Scientist: A histidine lies in this site on a bacterial HD domain-containing protein, hydrogen-bonded to a tyrosine of our 73-residue minibinder.

The target is: MQIIEKIISNFSNNNSLYIGEKLTMSEHMIQSAMLAEKSKCNDDLICSCLLHDYGHFLIDSPDELVKNKLDGGHELIGYEYLKKFFKKQIVEPIRYHVLAKRYLARNKTYFEKLSKASKVSLELQGGILNDKDTESFKRKSYFKSSILLRKFDEAAKKTYVKMKTIHDYKKLLISKII

The starting binder is: SRRKEKRFKYLAARRLLKIAGDNDEALDMAYPAAKAIRKALKKAKGDDEKFKEALEDILEEFAKKVDKYYESQ

Here is the predicted structure of the unmutated complex.
């Protein structure tokens, strides 16, 4: 229960911008969950979408104990924190959602339709995934859910749309806590 | 280590995107800067101080280009 209130607090009180985009981090993550719901995804994947960028909240945290344990990119930081509270089906897609971006960017149309901010970050995330790493990634148990998560992640950049709030997801979060 | 390099690249991307904001022209200018940062990391070959120095130079140059763009608006 403490973790649920902490998650709700971060979504409600952290007004951090989704840097390079025209919405807040909370708006982006909620929109991702809403898209997964609209596509009739299972509750595990909806929860993955809702939490996929939670690592950004951790990086910006004033709590020195949390900050001192951070290493890696936001997806790894979020994964390492959330895996203590949520099952593999939820956190493994989060762990790999940047790798999924690099995989999908192998398709020219997908790459060209990436937002300008996503293209900038892709370059620093390692660029388009090479053939060797593609074969390795495709064999991962959570490959498909990571791909779906990334597609919702990229689509969740709309302004001026009707949005749910984090409170609409409280029951889902409670149901998924280990 | 690879995790440390990912951390450096993550923070560099955040700094680039923070300078550019949500402006399309500034974001277009950020892409060559991202490429320069990636090249600088390879060139440093694990020398963190060499990378950090190159990173600050690249970010300073990029910020000046963005400032000039906004001054012309």
């Amino acid at each position: 229960m403490q973790i649920i209130e902490k998650i709700i607090s971060n979504f409600s009180n952290n007004n951090s911008l989704y840097i390079g985009e025209k919405l807040t981090m909370s708006e982006h993550m909620i929109q991702s969950a809403m898209l997964a719901e609209k596509s009739k995804c299972n509750d595990d994947l909806i929860c993955s979408c809702l939490l996929h960028d939670y690592g950004h909240f951790l990086i910006d945290s004033p709590d020195e104990l949390v900050k001192n344990k951070l290493d890696g990119g936001h997806e790894l930081i979020g994964y390492e924190y959330l895996k203590k509270f949520f099952k593999k089906q939820i956190v493994e897609p989060i762990r790999y959602h940047v790798l999924a971006k690099r995989y999908l960017a192998r398709n020219k149309t997908y790459f060209e339709k990436l937002s300008k901010a996503s293209k900038v970050s892709l370059e620093l995330q390692g660029g388009i995934l090479n053939d060797k790493d593609t074969e390795s990634f495709k064999r991962k148990s959570y490959f498909k859910s990571s791909i779906l998560l990334r597609k919702f992640d990229e689509a969740a950049k709309k302004t001026y749309v009707k949005m749910k709030t984090i409170h609409d997801y409280k029951k889902l979060l409670i149901s998924k806590i280990i | 280590s690879r995790r440390k390099e990912k951390r450096f690249k993550y923070l560099a991307a955040r700094r680039l995107l923070k300078i550019a904001g949500d402006n399309d022209e500034a974001l277009d200018m950020a892409y060559p800067a991202a490429k320069a940062i990636r090249k600088a990391l390879k060139k440093a070959k694990g020398d963190d101080e060499k990378f950090k120095e190159a990173l600050e130079d690249i970010l300073e140059e990029f910020a000046k280009k963005v400032d000039k763009y906004y001054e012309s608006q």

How does it sit?

Colleague: Its first helix lies along target H56, I59 and G72, and its second along target K116 to G126. Every structure here is computed, and each effect comes from comparing modelled interfaces, with nothing measured. Mutations always refer to the binder, and the residues they touch belong to the target.

Scientist: What does L16R+L17I+K18E+Y31M do?

Colleague: It is predicted to bind much more weakly than the start. In the first helix, position 17 loses its hold on target I19, A117 and V120. M31 in the second helix adds target K119 and V120, but the binder shifts and its R3 loses the salt bridge to target E80.

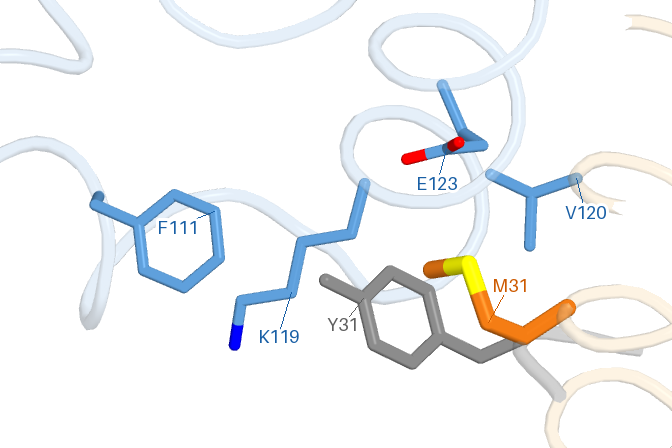
Y31M near target K119, V120 and E123, with the old side chain gray, the new one orange and target residues blue. Dashes in these pictures mark polar contacts in a single prediction; the text goes by what most predictions agree on, which may be fewer bonds.

Scientist: And R7Y+R14V+D24Y+I37D?

Colleague: The predicted effect is strongly negative, and no reliable placement emerges. The mutations remove binder R14's salt bridge to target D60 and put a charge where I37 rested against target L124. Either could plausibly be costly.

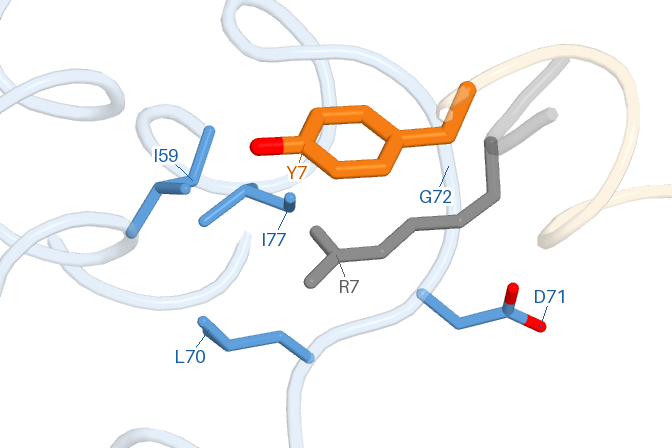
R7Y, overlaid on the earlier pose, near target I59, D71 and G72.

Scientist: How does K6M+K9N+Y10F fare?

Colleague: This variant is predicted to bind more tightly and becomes the current lead. All three sit in the first helix. M6 extends from target G72 to G73 and L76, and N9 adds a hydrogen bond to the target backbone at L124. F10 gives up the hydrogen bond to target H56 but keeps the ring contacts and adds G73. The hydroxyl therefore looks dispensable, though no single mutation can take the credit.

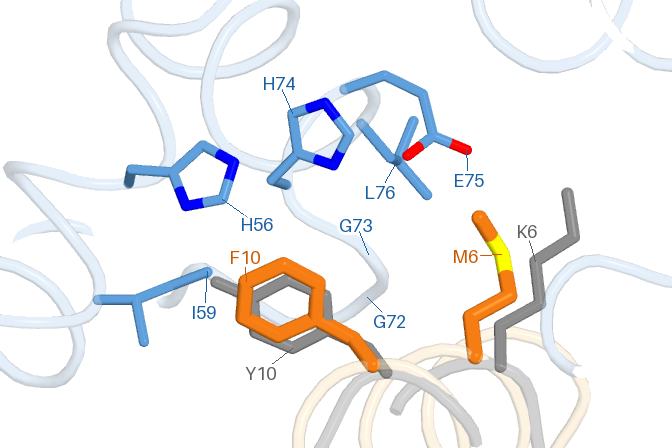
Y10F and K6M near target H56, I59, G72, G73 and L76.

Scientist: What about F10Q+L17I+D22V on that lead?

Colleague: The predicted effect is negative. Q10 hydrogen-bonds to target H74 and E75 but leaves H56 and I59, suggesting that polar bonds don't replace the ring's packing. I17 keeps leucine's partners, and V22 in the loop spreads from target K22 to G20 and E21.

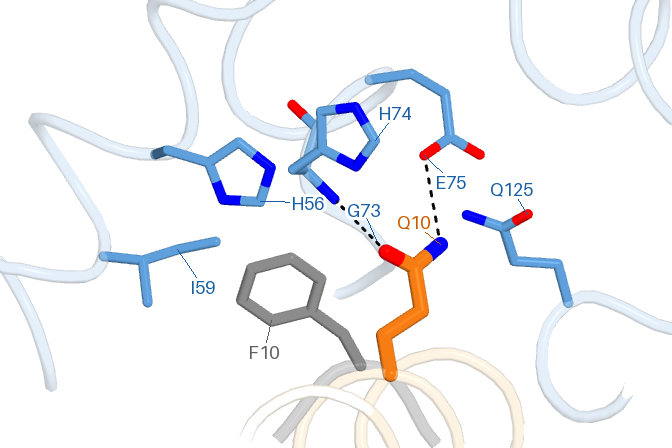
F10Q near target H56, I59, H74 and E75.

Scientist: Take R7M+A12F+A13N.

Colleague: It is predicted to bind far more weakly. M7 stays beside target D71 but cannot keep arginine's salt bridge. F12 only grazes target L124, as alanine did, and N13 adds target S121. These modest changes don't explain so large a drop.

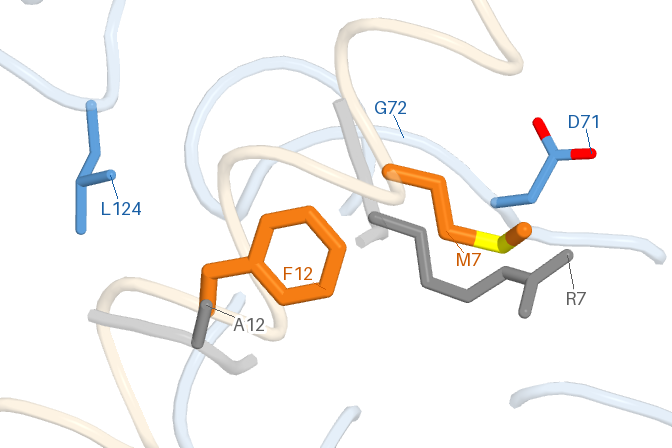
R7M and A12F near target D71, G72 and L124.

Scientist: What happens with M6R+L27I+D28Y+R38T?

Colleague: Here the predicted effect is sharply negative. R6 trades packing against target G73 and L76 for a salt bridge to E75. In the second helix, I27 loses target A117, Y28 gives up the salt bridge to K116, and the short T38 hydrogen-bonds to E123 but no longer reaches G126. Losing two established charge pairs may outweigh gaining one.

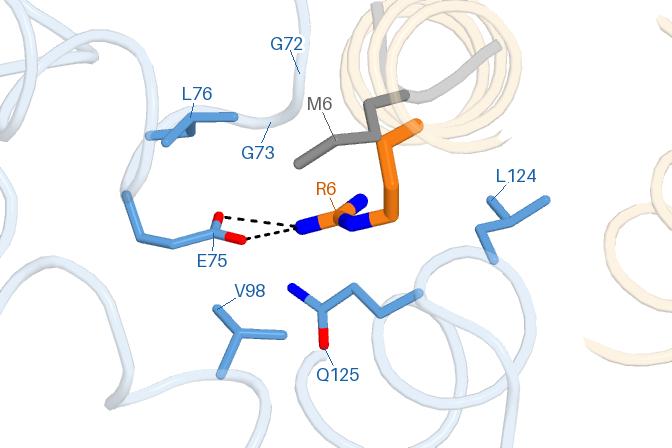
M6R near target G72, G73, E75 and L76.

Scientist: And F10S+G21H+R38Q?

Colleague: The variant is predicted to bind much more weakly, with no trustworthy pose. Serine removes the ring that lay against target H56 and I59, and glutamine removes the charge that paired with target E123. Loop residue G21 had hardly any contact to lose.

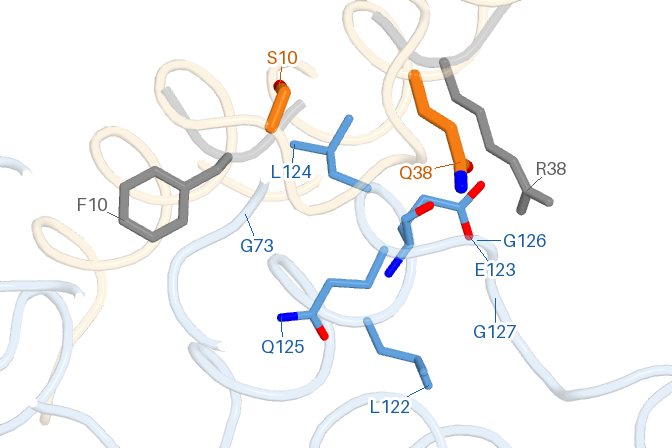
R38Q and F10S, overlaid on the earlier pose, near target G73, E123 and G126.

Scientist: What does R3Y+R7D+F10R give?

Colleague: A strongly negative predicted effect. Y3 makes no lasting contact, where arginine held target D71, L76 and E80. D7 moves from target D71 to L70, perhaps through repulsion between the acids. R10 finds a salt bridge with target E75 but leaves H56, I59 and H74.

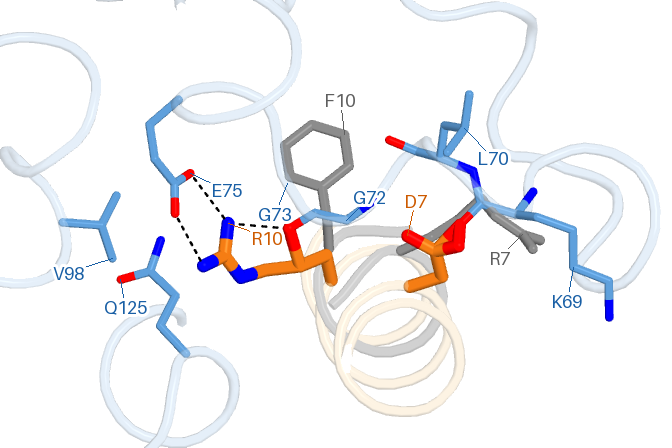
F10R and R7D near target L70, G73, E75 and Q125.

Scientist: How about M6L+D24Y+K35Y+R38Y?

Colleague: It is predicted to bind far more weakly, and its position is uncertain. Three charged residues that faced target K116 and E123 become bulky tyrosines, which may suit that charged surface poorly. M6L's share is unknown.

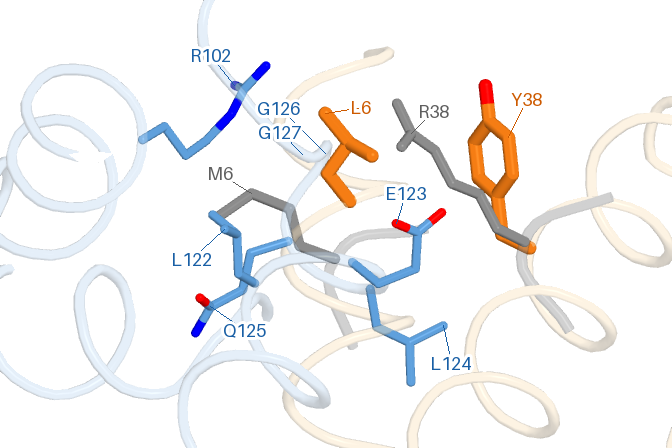
M6L and R38Y, overlaid on the earlier pose, near target E123, L124 and G126.

Scientist: What comes of R7F+N9L+F10W+E61D?

Colleague: Predicted binding is essentially unchanged, so the current lead stays. F7 exchanges the salt bridge with target D71 for nonpolar contacts with I59, L65 and I77. W10 keeps phenylalanine's partners and adds target G55 and I77, so a larger ring seems to fit. L9 loses the backbone hydrogen bond to target L124, which may offset any gain. Position 61, in the third helix, is away from the interface.

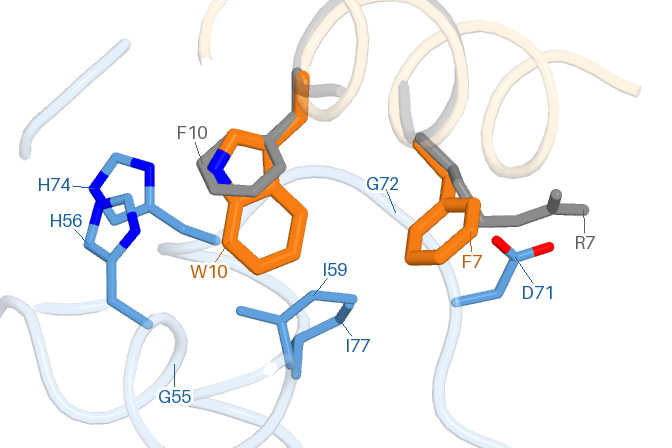
F10W and R7F near target H56, I59, H74 and I77.

Scientist: And R7F+D22T+K65E?

Colleague: The predicted effect is about neutral. F7 again swaps a salt bridge for packing against target I59 and I77, apparently an even trade. T22 adds target E21 to its contact with K22, while binder E65 makes no stable contact. The lead is unchanged.

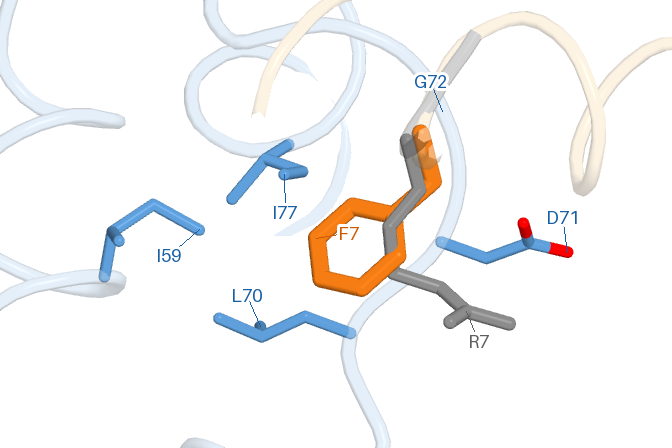
R7F near target I59, L70, D71 and I77.

Scientist: What about F10S+L11R+A34S?

Colleague: That one is predicted to bind much more weakly. S10 only brushes target I59, G73 and H74, probably being too small to fill the ring's space. R11 has little contact, and neither did leucine. S34 keeps target E123 and L124 and adds V120.

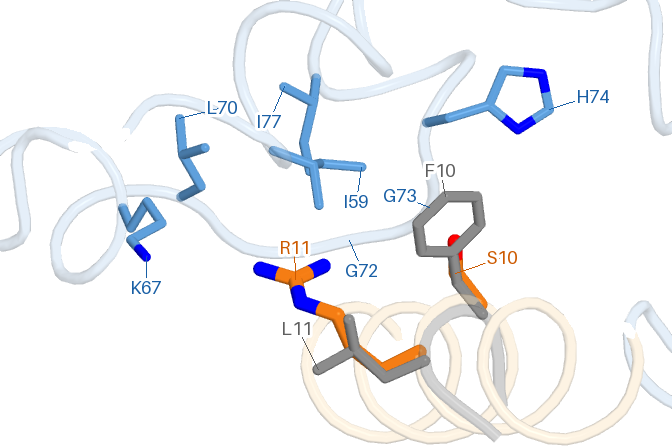
F10S and L11R near target I59, L70, G73 and H74.

Scientist: How does R3K+L16F+D24E do?

Colleague: Its predicted effect is heavily negative. K3 still touches target D71 and L76 but loses the backbone hydrogen bond to D71 and the salt bridge to E80. Arginine's longer reach and forked tip may matter beyond its charge. F16 settles against target L124 and E24 stays on K116, while binder L27 loses target A117.

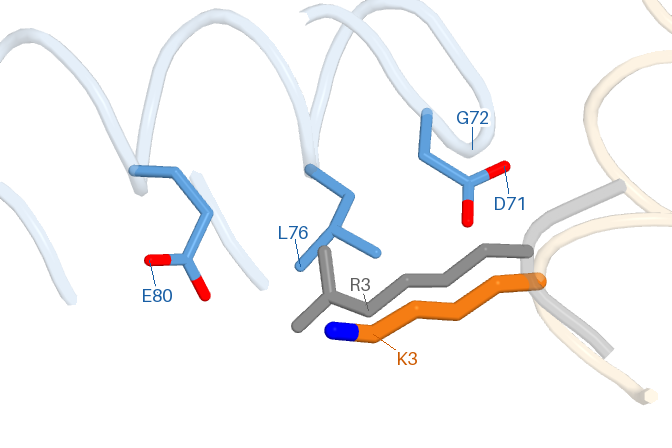
R3K near target D71, L76 and E80.

Scientist: Consider R7F+A13E+D22T+L41N.

Colleague: It is predicted to bind more tightly and takes over as the current lead. F7 nestles against target I59, L65 and I77, and T22 touches E21 and K22. E13 keeps alanine's contact with target L124 and adds a hydrogen bond to S121, while N41 stays off the interface. R7F and D22T were in a neutral variant earlier, so A13E is a plausible contributor, but it isn't isolated.

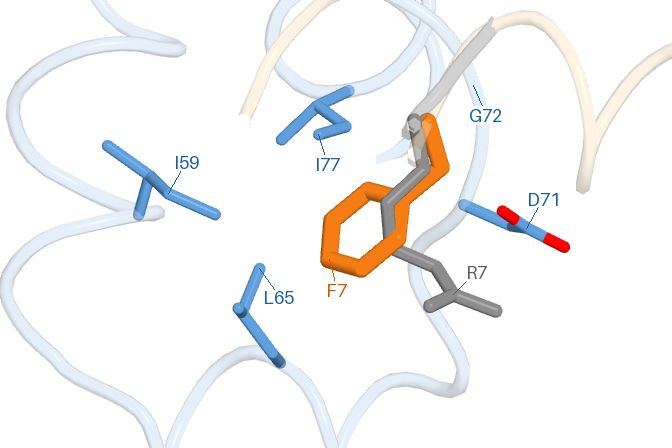
R7F near target I59, L65, G72 and I77.

Scientist: What does F7K+F10V+D24Y do to that lead?

Colleague: The variant is predicted to bind far more weakly. K7 merely skims target D71 and G72, and V10 keeps only G73, so both positions let go of target I59 and I77. Binder R3 also loses target E80, as though that end of the helix has loosened. Y24 still touches target K116.

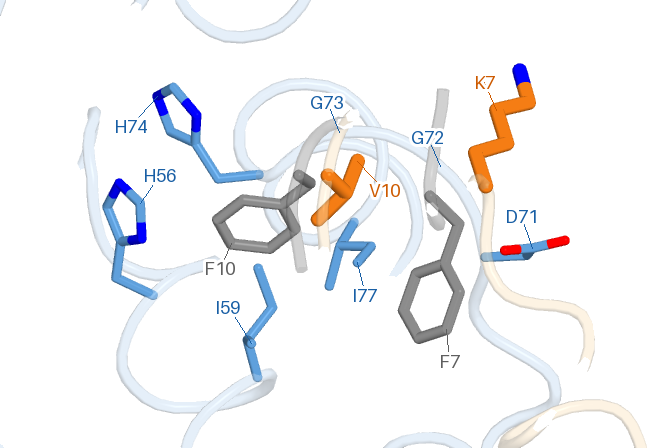
F10V and F7K near target H56, I59, G73 and I77.

Scientist: And F7Y+E13I+D28H?

Colleague: The predicted effect is negative. Y7 keeps target I59, G72 and I77 but loses L65 and D71. I13 packs against target S121 without the hydrogen bond, and H28 loses the salt bridge to K116. Any of these losses could contribute.

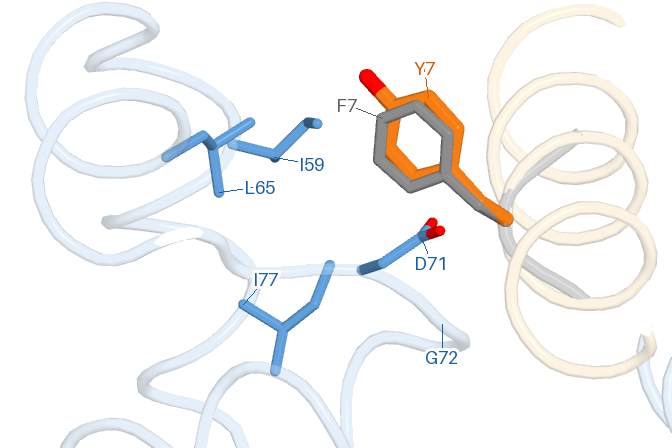
F7Y near target I59, L65, D71 and I77.

Scientist: Which design comes out best overall?

Colleague: The one carrying K6M+K9N+Y10F and then R7F+A13E+D22T+L41N. It is predicted to bind more tightly than the start, with a confidently modelled interface.

Its sequence is: SRRKEMFFNFLAERRLLKIAGTNDEALDMAYPAAKAIRKANKKAKGDDEKFKEALEDILEEFAKKVDKYYESQ

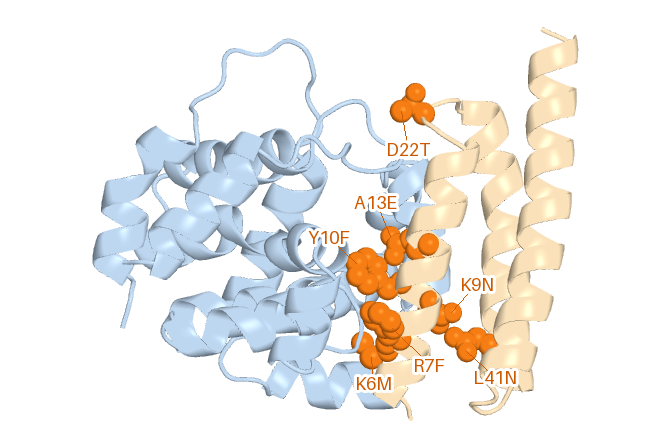
The final complex, with the target pale blue, the binder pale orange and side chains that differ from the start as orange spheres.

Scientist: So what does this target want?

Colleague: The predictions favor an aromatic ring at binder position 10, against target H56, I59 and H74. Phenylalanine is in the best design, tryptophan appears tolerated, and every nonaromatic replacement comes in a variant predicted to bind more weakly. Position 7 accepts phenylalanine against target I59 and I77, or arginine beside D71. Nonpolar L17 and I37 cover target V120 and L124 respectively, and M6 rests on G72.

Around that packing, they favor polar partners: binder R3 for target E80, R14 for D60, D28 for K116, R38 for E123, N9 for the L124 backbone and E13 for S121. Since the mutations come in groups, each preference is an inference. Still, the predictions argue against shortening R3 or R38, putting tyrosines along the charged face of the second helix, and giving up the ring at position 10 for a new hydrogen bond or salt bridge.